# Reading a minibinder interface on an acyl-CoA thioesterase

The target is an acyl-CoA thioesterase from Negativicutes.

Target sequence: MDKETCLSIIQDIFSTNEFVKHCGIIIDDVECGVSHLHMDIKSDIHTNLTGYVHGGALNTLANTAVGVACCTVGARTVTLNITTDFISNLQAGHTAWAESRVKHRGHSTIVLTCDIFEKMPDGTKRPLTHSIASMYVKADDDRVPKKW

Starting binder: SYSKEELEKEAEEFLDSFIDGLKEMKKNGKKPSLRNIEDVFDKVLGQEEYDEEVLDYILYSIVYVIQLIMANPDIDLDDVREQTLEKIKKKIN

Predicted structure:
Amino acid sequence: MDKETCLSIIQDIFSTNEFVKHCGIIIDDVECGVSHLHMDIKSDIHTNLTGYVHGGALNTLANTAVGVACCTVGARTVTLNITTDFISNLQAGHTAWAESRVKHRGHSTIVLTCDIFEKMPDGTKRPLTHSIASMYVKADDDRVPKKW
Amino acid sequence: SYSKEELEKEAEEFLDSFIDGLKEMKKNGKKPSLRNIEDVFDKVLGQEEYDEEVLDYILYSIVYVIQLIMANPDIDLDDVREQTLEKIKKKIN
């Protein structure tokens, strides 16, 4: 399976998710076991009174990213938990980038990481959060194989 | 396939190695941050290959350990071991 086909399938799956759309979460790219997303931080959607992104908004991005990564290994899942370390802040007008990786794939349990970061002008990543998540496999999705 | 007893034994052996790794982390002055706990888990898990059936239960250990340590960073790791093992055994049964 090529990346473009997998990405198209996954974008279609998430196209009806009104919460993901409301948050402005974009699925940019996928690889087998890897997802790449972003979310532009808007003052009227994502920030608290101080102008910094709400931790819950970053957790929504992380939850979406881990769900997408599960789809890339042929799994439709529900979240059992996400644990997040908050490292740095981000203000409105900036972009949060997410990268999620399948770390371990059991039969019905998947453990993933998700890093959320800002891309700096010098090409480095400024970390915002690091998350570890566990997901329960509700169903296989035979449109996407476990490995590709 | 594995019997319940075999699954419990495999999960307990892994958990013991994981807890030992966390004890070494603390002896070396590293704090139990999420990333440090994750690194110990990955190192210990990488020492063997596991069938996916066994892996399902081993993977619960990181979830429960994180929950306990993040709720109380000073928790006794022997208590973490006992509480985590009880939760895993319930999942097997």

All structures and binding effects here come from computation rather than measurement.

## Helix 3 against the target's loop and strands

Binder D56, on helix 3, hydrogen-bonds to the target's backbone at H107, S108 and T109, and to the S108 side chain. What does D56L do? The mutant scores far below the starting design, which remains the template for further substitutions. No reliable bound arrangement emerges, probably because leucine cannot accept the hydrogen bonds this loop offers a carboxylate.

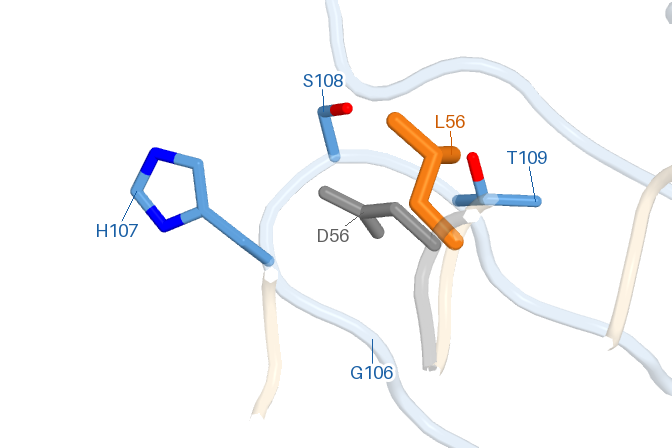
D56L laid onto the starting pose beside target G106–T109, with the old side chain gray, the new one orange and target residues blue. These views use one predicted model apiece and draw its polar contacts as dashes; only those that persist from model to model count as bonds in the text.

Binder V63 rests against target N81. How does V63T compare? It scores above the template and replaces it. Threonine keeps the N81 contact and adds a hydrogen bond to target S134, so a hydroxyl on a valine-sized side chain seems to suit this polar patch.

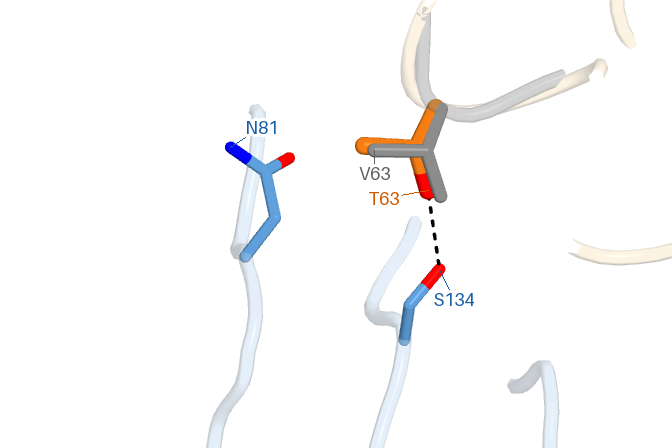
V63T with target N81 and S134.

Binder E8, on helix 1, makes no lasting target contact, I62 grazes target V111 and I132, and T63 bonds to target S134. Where does E8L/I62F/T63V land? It comes out about level, and the template stays. F62 packs against V111 and I132, while V63 gives up the hydrogen bond. A gain and a loss may cancel, though the effects cannot be separated here.

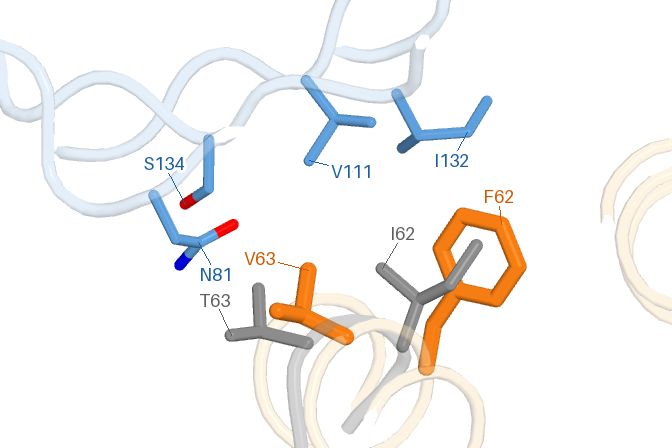
T63V and I62F with target N81, V111, I132 and S134.

## Near target K103 and D85

On helix 2, binder D42 forms a salt bridge with target K103 and a hydrogen bond with H104. What follows from D42S? The mutant scores below the template and is set aside. Serine only brushes K103, and the short, neutral side chain likely costs the binder a useful charge pair.

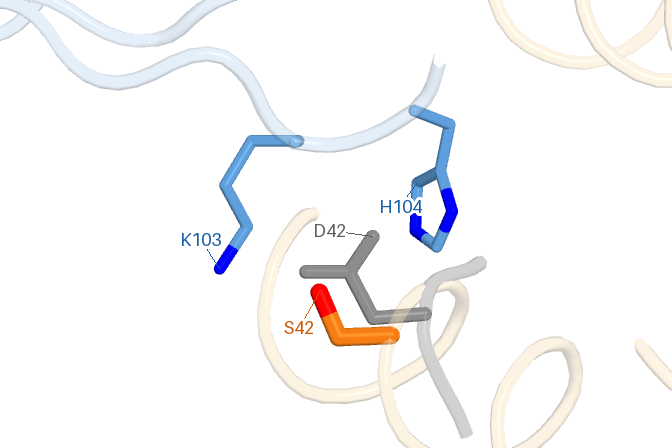
D42S with target K103 and H104.

Binder M70, on helix 3, lies just within reach of target D85. What about M70K? Scoring above the template, this mutant takes its place. Lysine forms a salt bridge with D85, and the backbone of binder L34 also gains a hydrogen bond to that residue. A long, positive side chain appears to complement this acidic site.

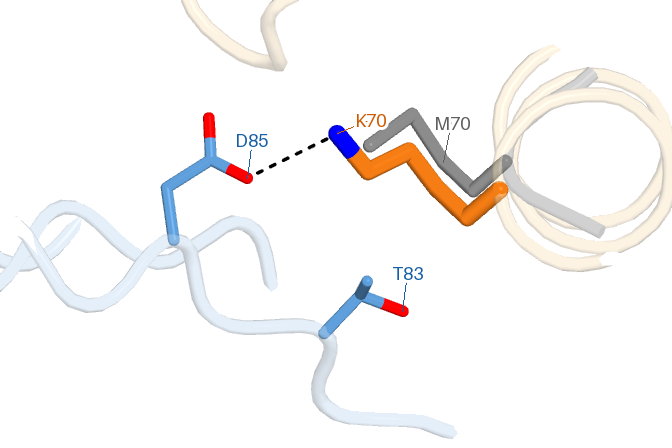
M70K with target T83 and D85.

## Across the face of helices 2 and 3

Binder L45 leans on target H104, D56 bonds to target H107–T109, and Y60 skims target L80 and T109. How does L45I/D56L/Y60A fare? It scores far below the template, with no convincing placement on the target. D56L did the same alone and could account for this, so little is learned about its companions.

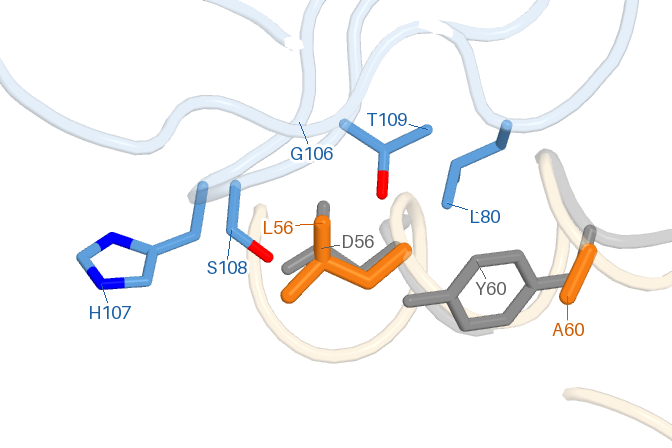
D56L and Y60A laid onto the template's pose, with target L80 and G106–T109.

Binder T63 touches target N81 and bonds to S134. What does T63V do by itself, with K70 present? This time the mutant scores below the template, and threonine stays. Valine still meets N81 but cannot bond to S134, supporting the idea that the hydroxyl is what helps.

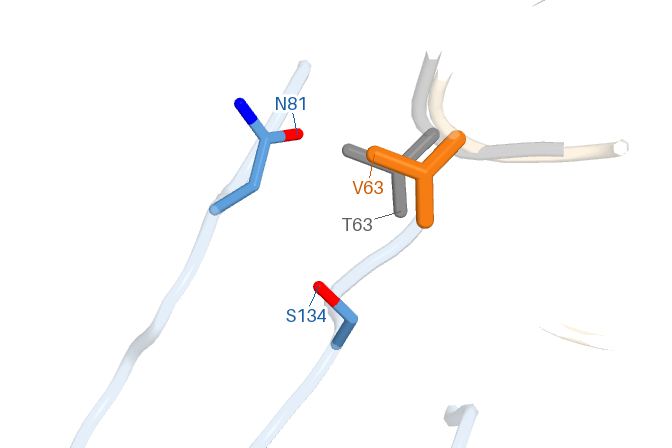
T63V with target N81 and S134.

Binder L45, on helix 2, sits against target H104. How does L45Y change things? The mutant scores below the template and is dropped. Tyrosine still packs on H104, while binder E38 gains a salt bridge to target K103 and binder L59 and T63 lose contact with target R105 and N81. The larger ring may shift the helices, but the contacts give no clear cause.

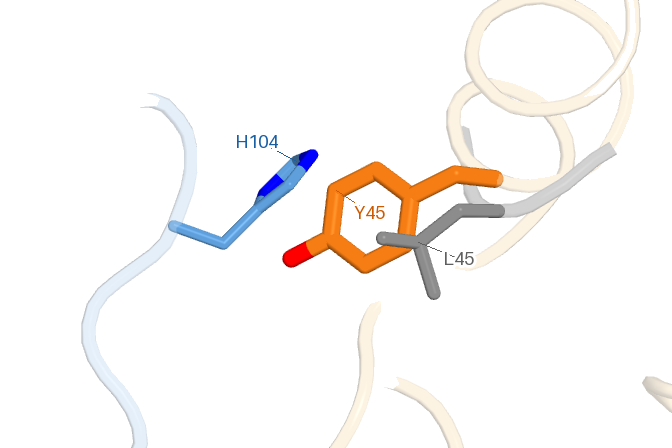
L45Y with target H104.

Binder L34 nestles among target T83–D85, H130 and I132, E52 touches target H107 from a binder loop, and D56 bonds to target H107–T109. What comes of L34T/E52N/D56T? It scores far below the template and finds no dependable pose. Threonine offers less nonpolar surface at 34 and no charge at 56, and either could matter, as could E52N.

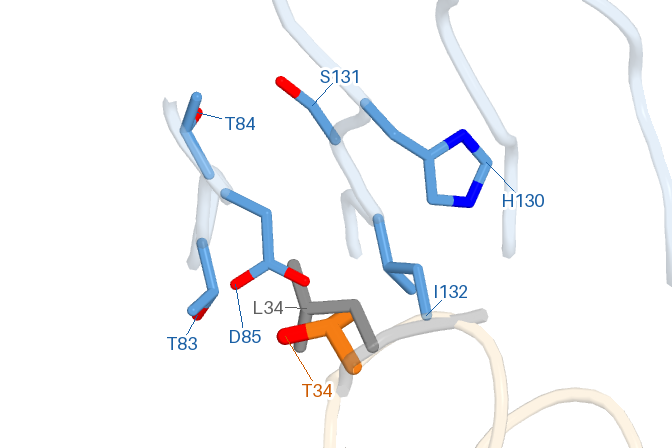
L34T laid onto the template's pose, with target T83–D85 and H130–I132.

Binder E38 bonds to target H130 and touches I132, D56 engages the target's loop, and L59 lies across target H104, R105, T109 and V111. Each substitution in E38D/D56N/L59M is chemically conservative, so how does the mutant compare? It scores far below the template, and its position on the target is uncertain. Asparagine has aspartate's shape without its charge, which may weaken the hold on the loop, but the other substitutions could share the blame.

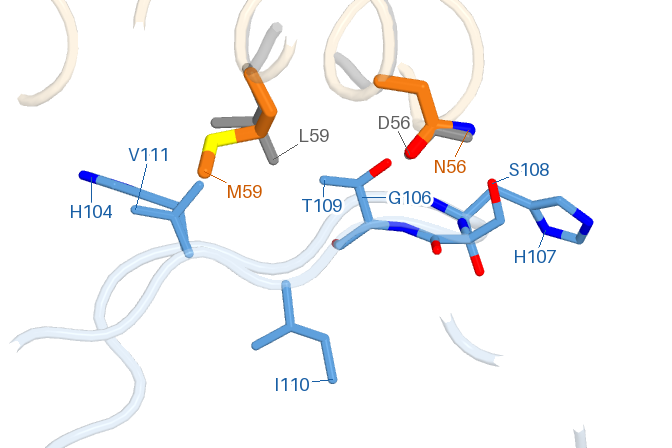
L59M and D56N laid onto the template's pose, with target H104 and G106–V111.

Binder D56 packs on target G106 and H107 and bonds to both backbone and side chains along H107–T109. What happens with D56S alone? The mutant scores below the template, though less drastically than with leucine, and aspartate is kept. Serine still bonds to the H107 and S108 backbone but loses the packing and the bonds to the S108 and T109 side chains. A small hydroxyl seems to do only part of the carboxylate's job.

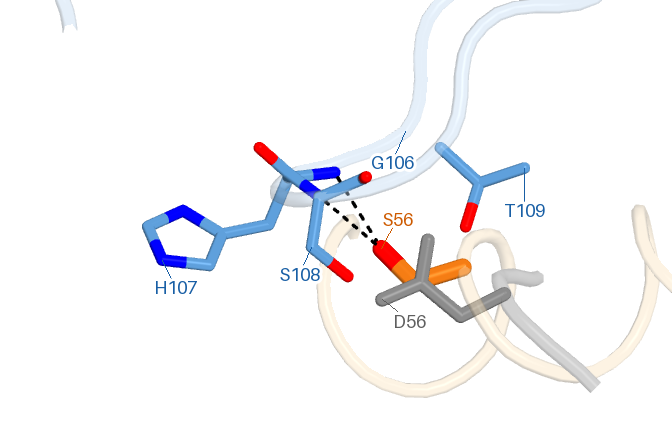
D56S with target G106–T109.

## Over the strands carrying target K103 and V111

Binder K43, on helix 2, has no steady partner on the target, whereas L59 covers target H104, R105, T109 and V111. What is the effect of K43A/L59A? The pair scores above the template, and both are carried forward. A59 touches the target only lightly, binder E38 gains a salt bridge with target K103, and binder F41 moves from target H104 to I132. Less bulk may let the helices settle differently, although neither substitution is tested alone.

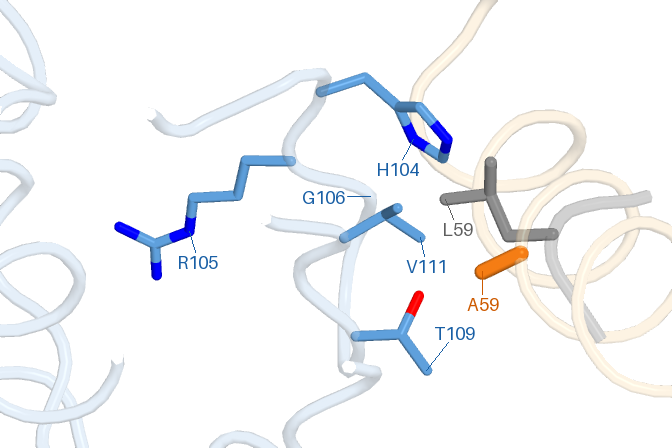
L59A with target H104, R105, G106, T109 and V111.

Binder E38 pairs with target K103 and bonds to H130, L55 lies along target H104–G106, and I66 rests on target T83 and I132. How does E38S/L55G/I66V perform? It scores above the template and succeeds it. S38 keeps the H130 bond without the salt bridge, the G55 backbone bonds to H104, and V66 retains its partners. Binder F41 now also reaches target K103 and V111, and binder E52 gains a side-chain bond to target H107. Smaller residues plausibly allow a closer fit, but the credit belongs to the set.

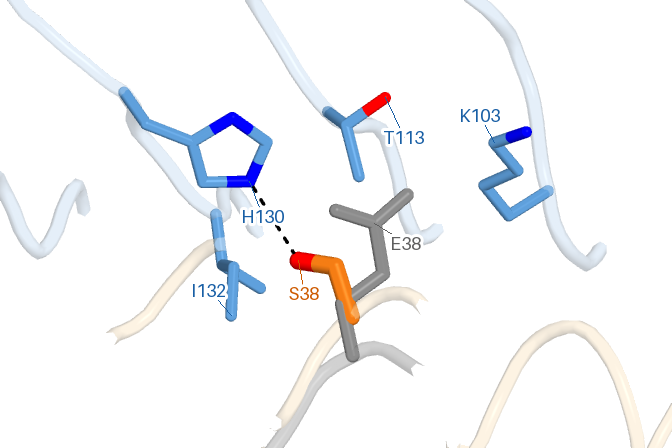
E38S with target K103, T113, H130 and I132.

## Helix 2 and its surroundings

Binder L34 packs on target T83–D85 and I132, S38 bonds to target H130, and E52 bonds to target H107. What does L34K/S38N/E52K yield? The mutant scores far below the template and has no trustworthy bound pose. A charge in leucine's snug site or the charge reversal beside H107 could be responsible, and S38N cannot be ruled out.

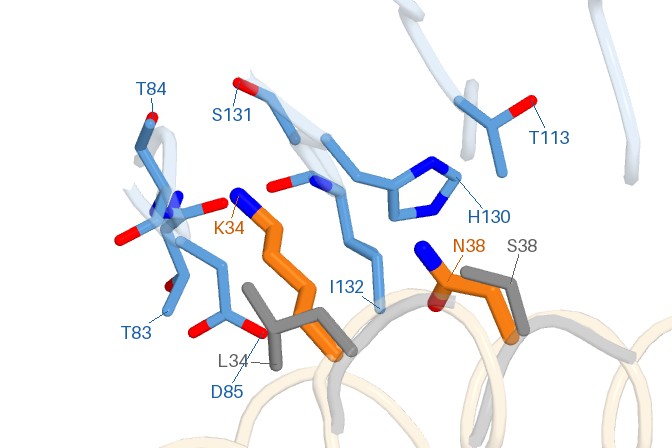
L34K and S38N laid onto the template's pose, with target T83–D85, T113 and H130–I132.

Binder S33, in the loop before helix 2, grazes target D85, the G55 backbone bonds to target H104, and Y60 rests on target T109. Where does S33R/G55N/Y60S fall? It scores below the template and is not kept. R33 forms no salt bridge with D85, N55 adds contact with H104, and S60 leaves T109. Binder R35, E52 and D56 also lose hydrogen bonds to target H130, H107 and T109, respectively, which may outweigh the additions.

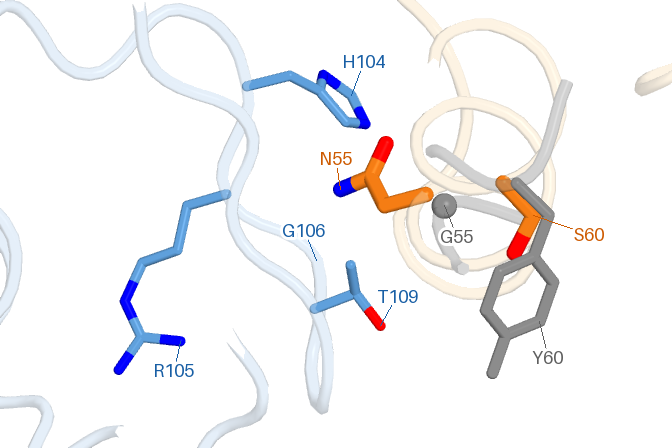
G55N and Y60S with target H104, R105, G106 and T109.

Binder S33 has only that glancing contact with target D85. Does S33T make a difference? The mutant scores about the same as the template, which is retained. Threonine is just as loosely engaged, so its extra methyl group probably has little to act on.

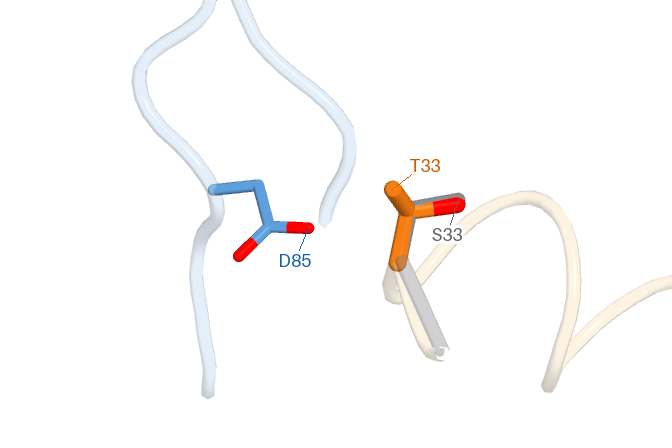
S33T with target D85.

Binder F41 spans target K103, V111 and I132, D56 holds the target's loop, and I62 touches target V111. What results from F41M/D56S/I62A? It scores far below the template. M41 no longer reaches I132, S56 loses the bonds to T109, and A62 loses steady contact altogether. D56S alone cost less on an earlier template, suggesting that thinner nonpolar packing adds to the damage.

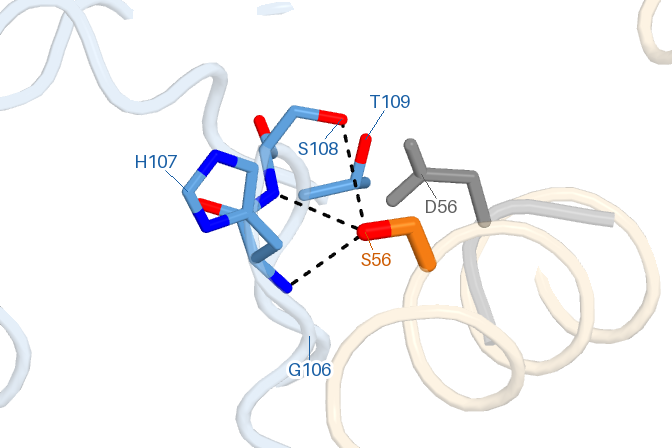
D56S with target G106–T109.

Binder V44, on helix 2, has no consistent contact with the target. How does V44A turn out? The mutant scores below the template, so valine stays. A44 makes no steady contact either, but binder F41 slips from target K103, V111 and I132 toward H104. Valine may support the helix packing that positions F41.

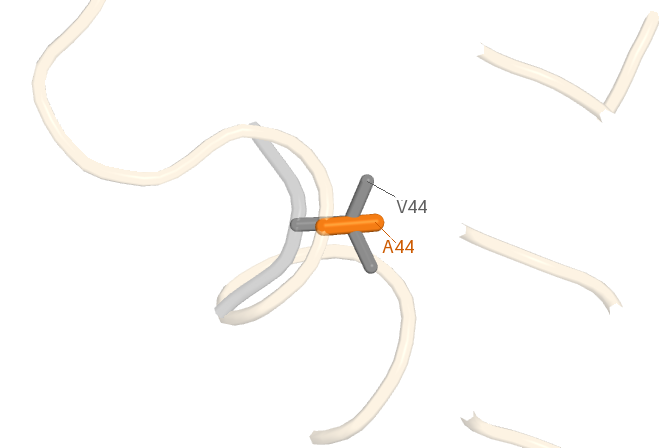
V44A, with no target residue close enough to be drawn.

## What this target wants from a binder

The best design carries E38S/K43A/L55G/L59A/V63T/I66V/M70K. It scores far above the starting binder, and its interface is predicted with confidence.

Final binder: SYSKEELEKEAEEFLDSFIDGLKEMKKNGKKPSLRNISDVFDAVLGQEEYDEEVGDYIAYSITYVVQLIKANPDIDLDDVREQTLEKIKKKIN

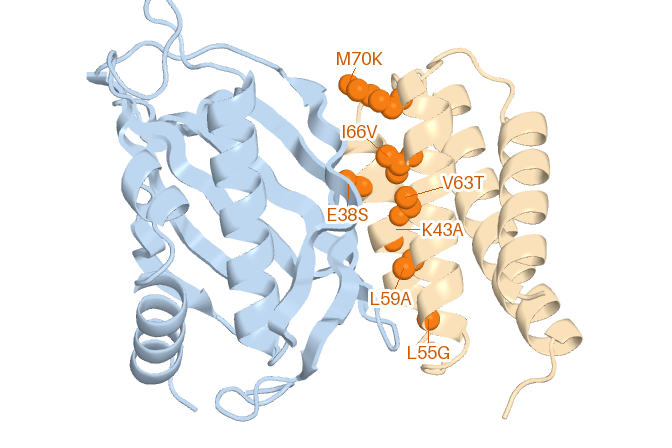
The whole final complex, with the target pale blue, the binder pale orange and side chains that differ from the start as orange spheres.

The predictions most clearly favor aspartate at binder position 56, bonding to target H107–T109. Single substitutions also support an acid at 42 for target K103, a small hydroxyl-bearing residue at 63 for target S134, and lysine at 70 for target D85.

In the model, binder L34, F41, I62 and V66 provide nonpolar cover over target T83, V111 and I132. Binder R35 pairs with target D115, S38 bonds to target H130, and E52 to target H107. These roles rest on contacts and combined mutants, as does the apparent preference for small residues at 38, 55 and 59.

The predictions argue against replacing binder D56, stripping the charge from 42 or the hydroxyl from 63, and putting tyrosine at 45. They also caution against trimming a residue such as V44 merely because it does not touch the target.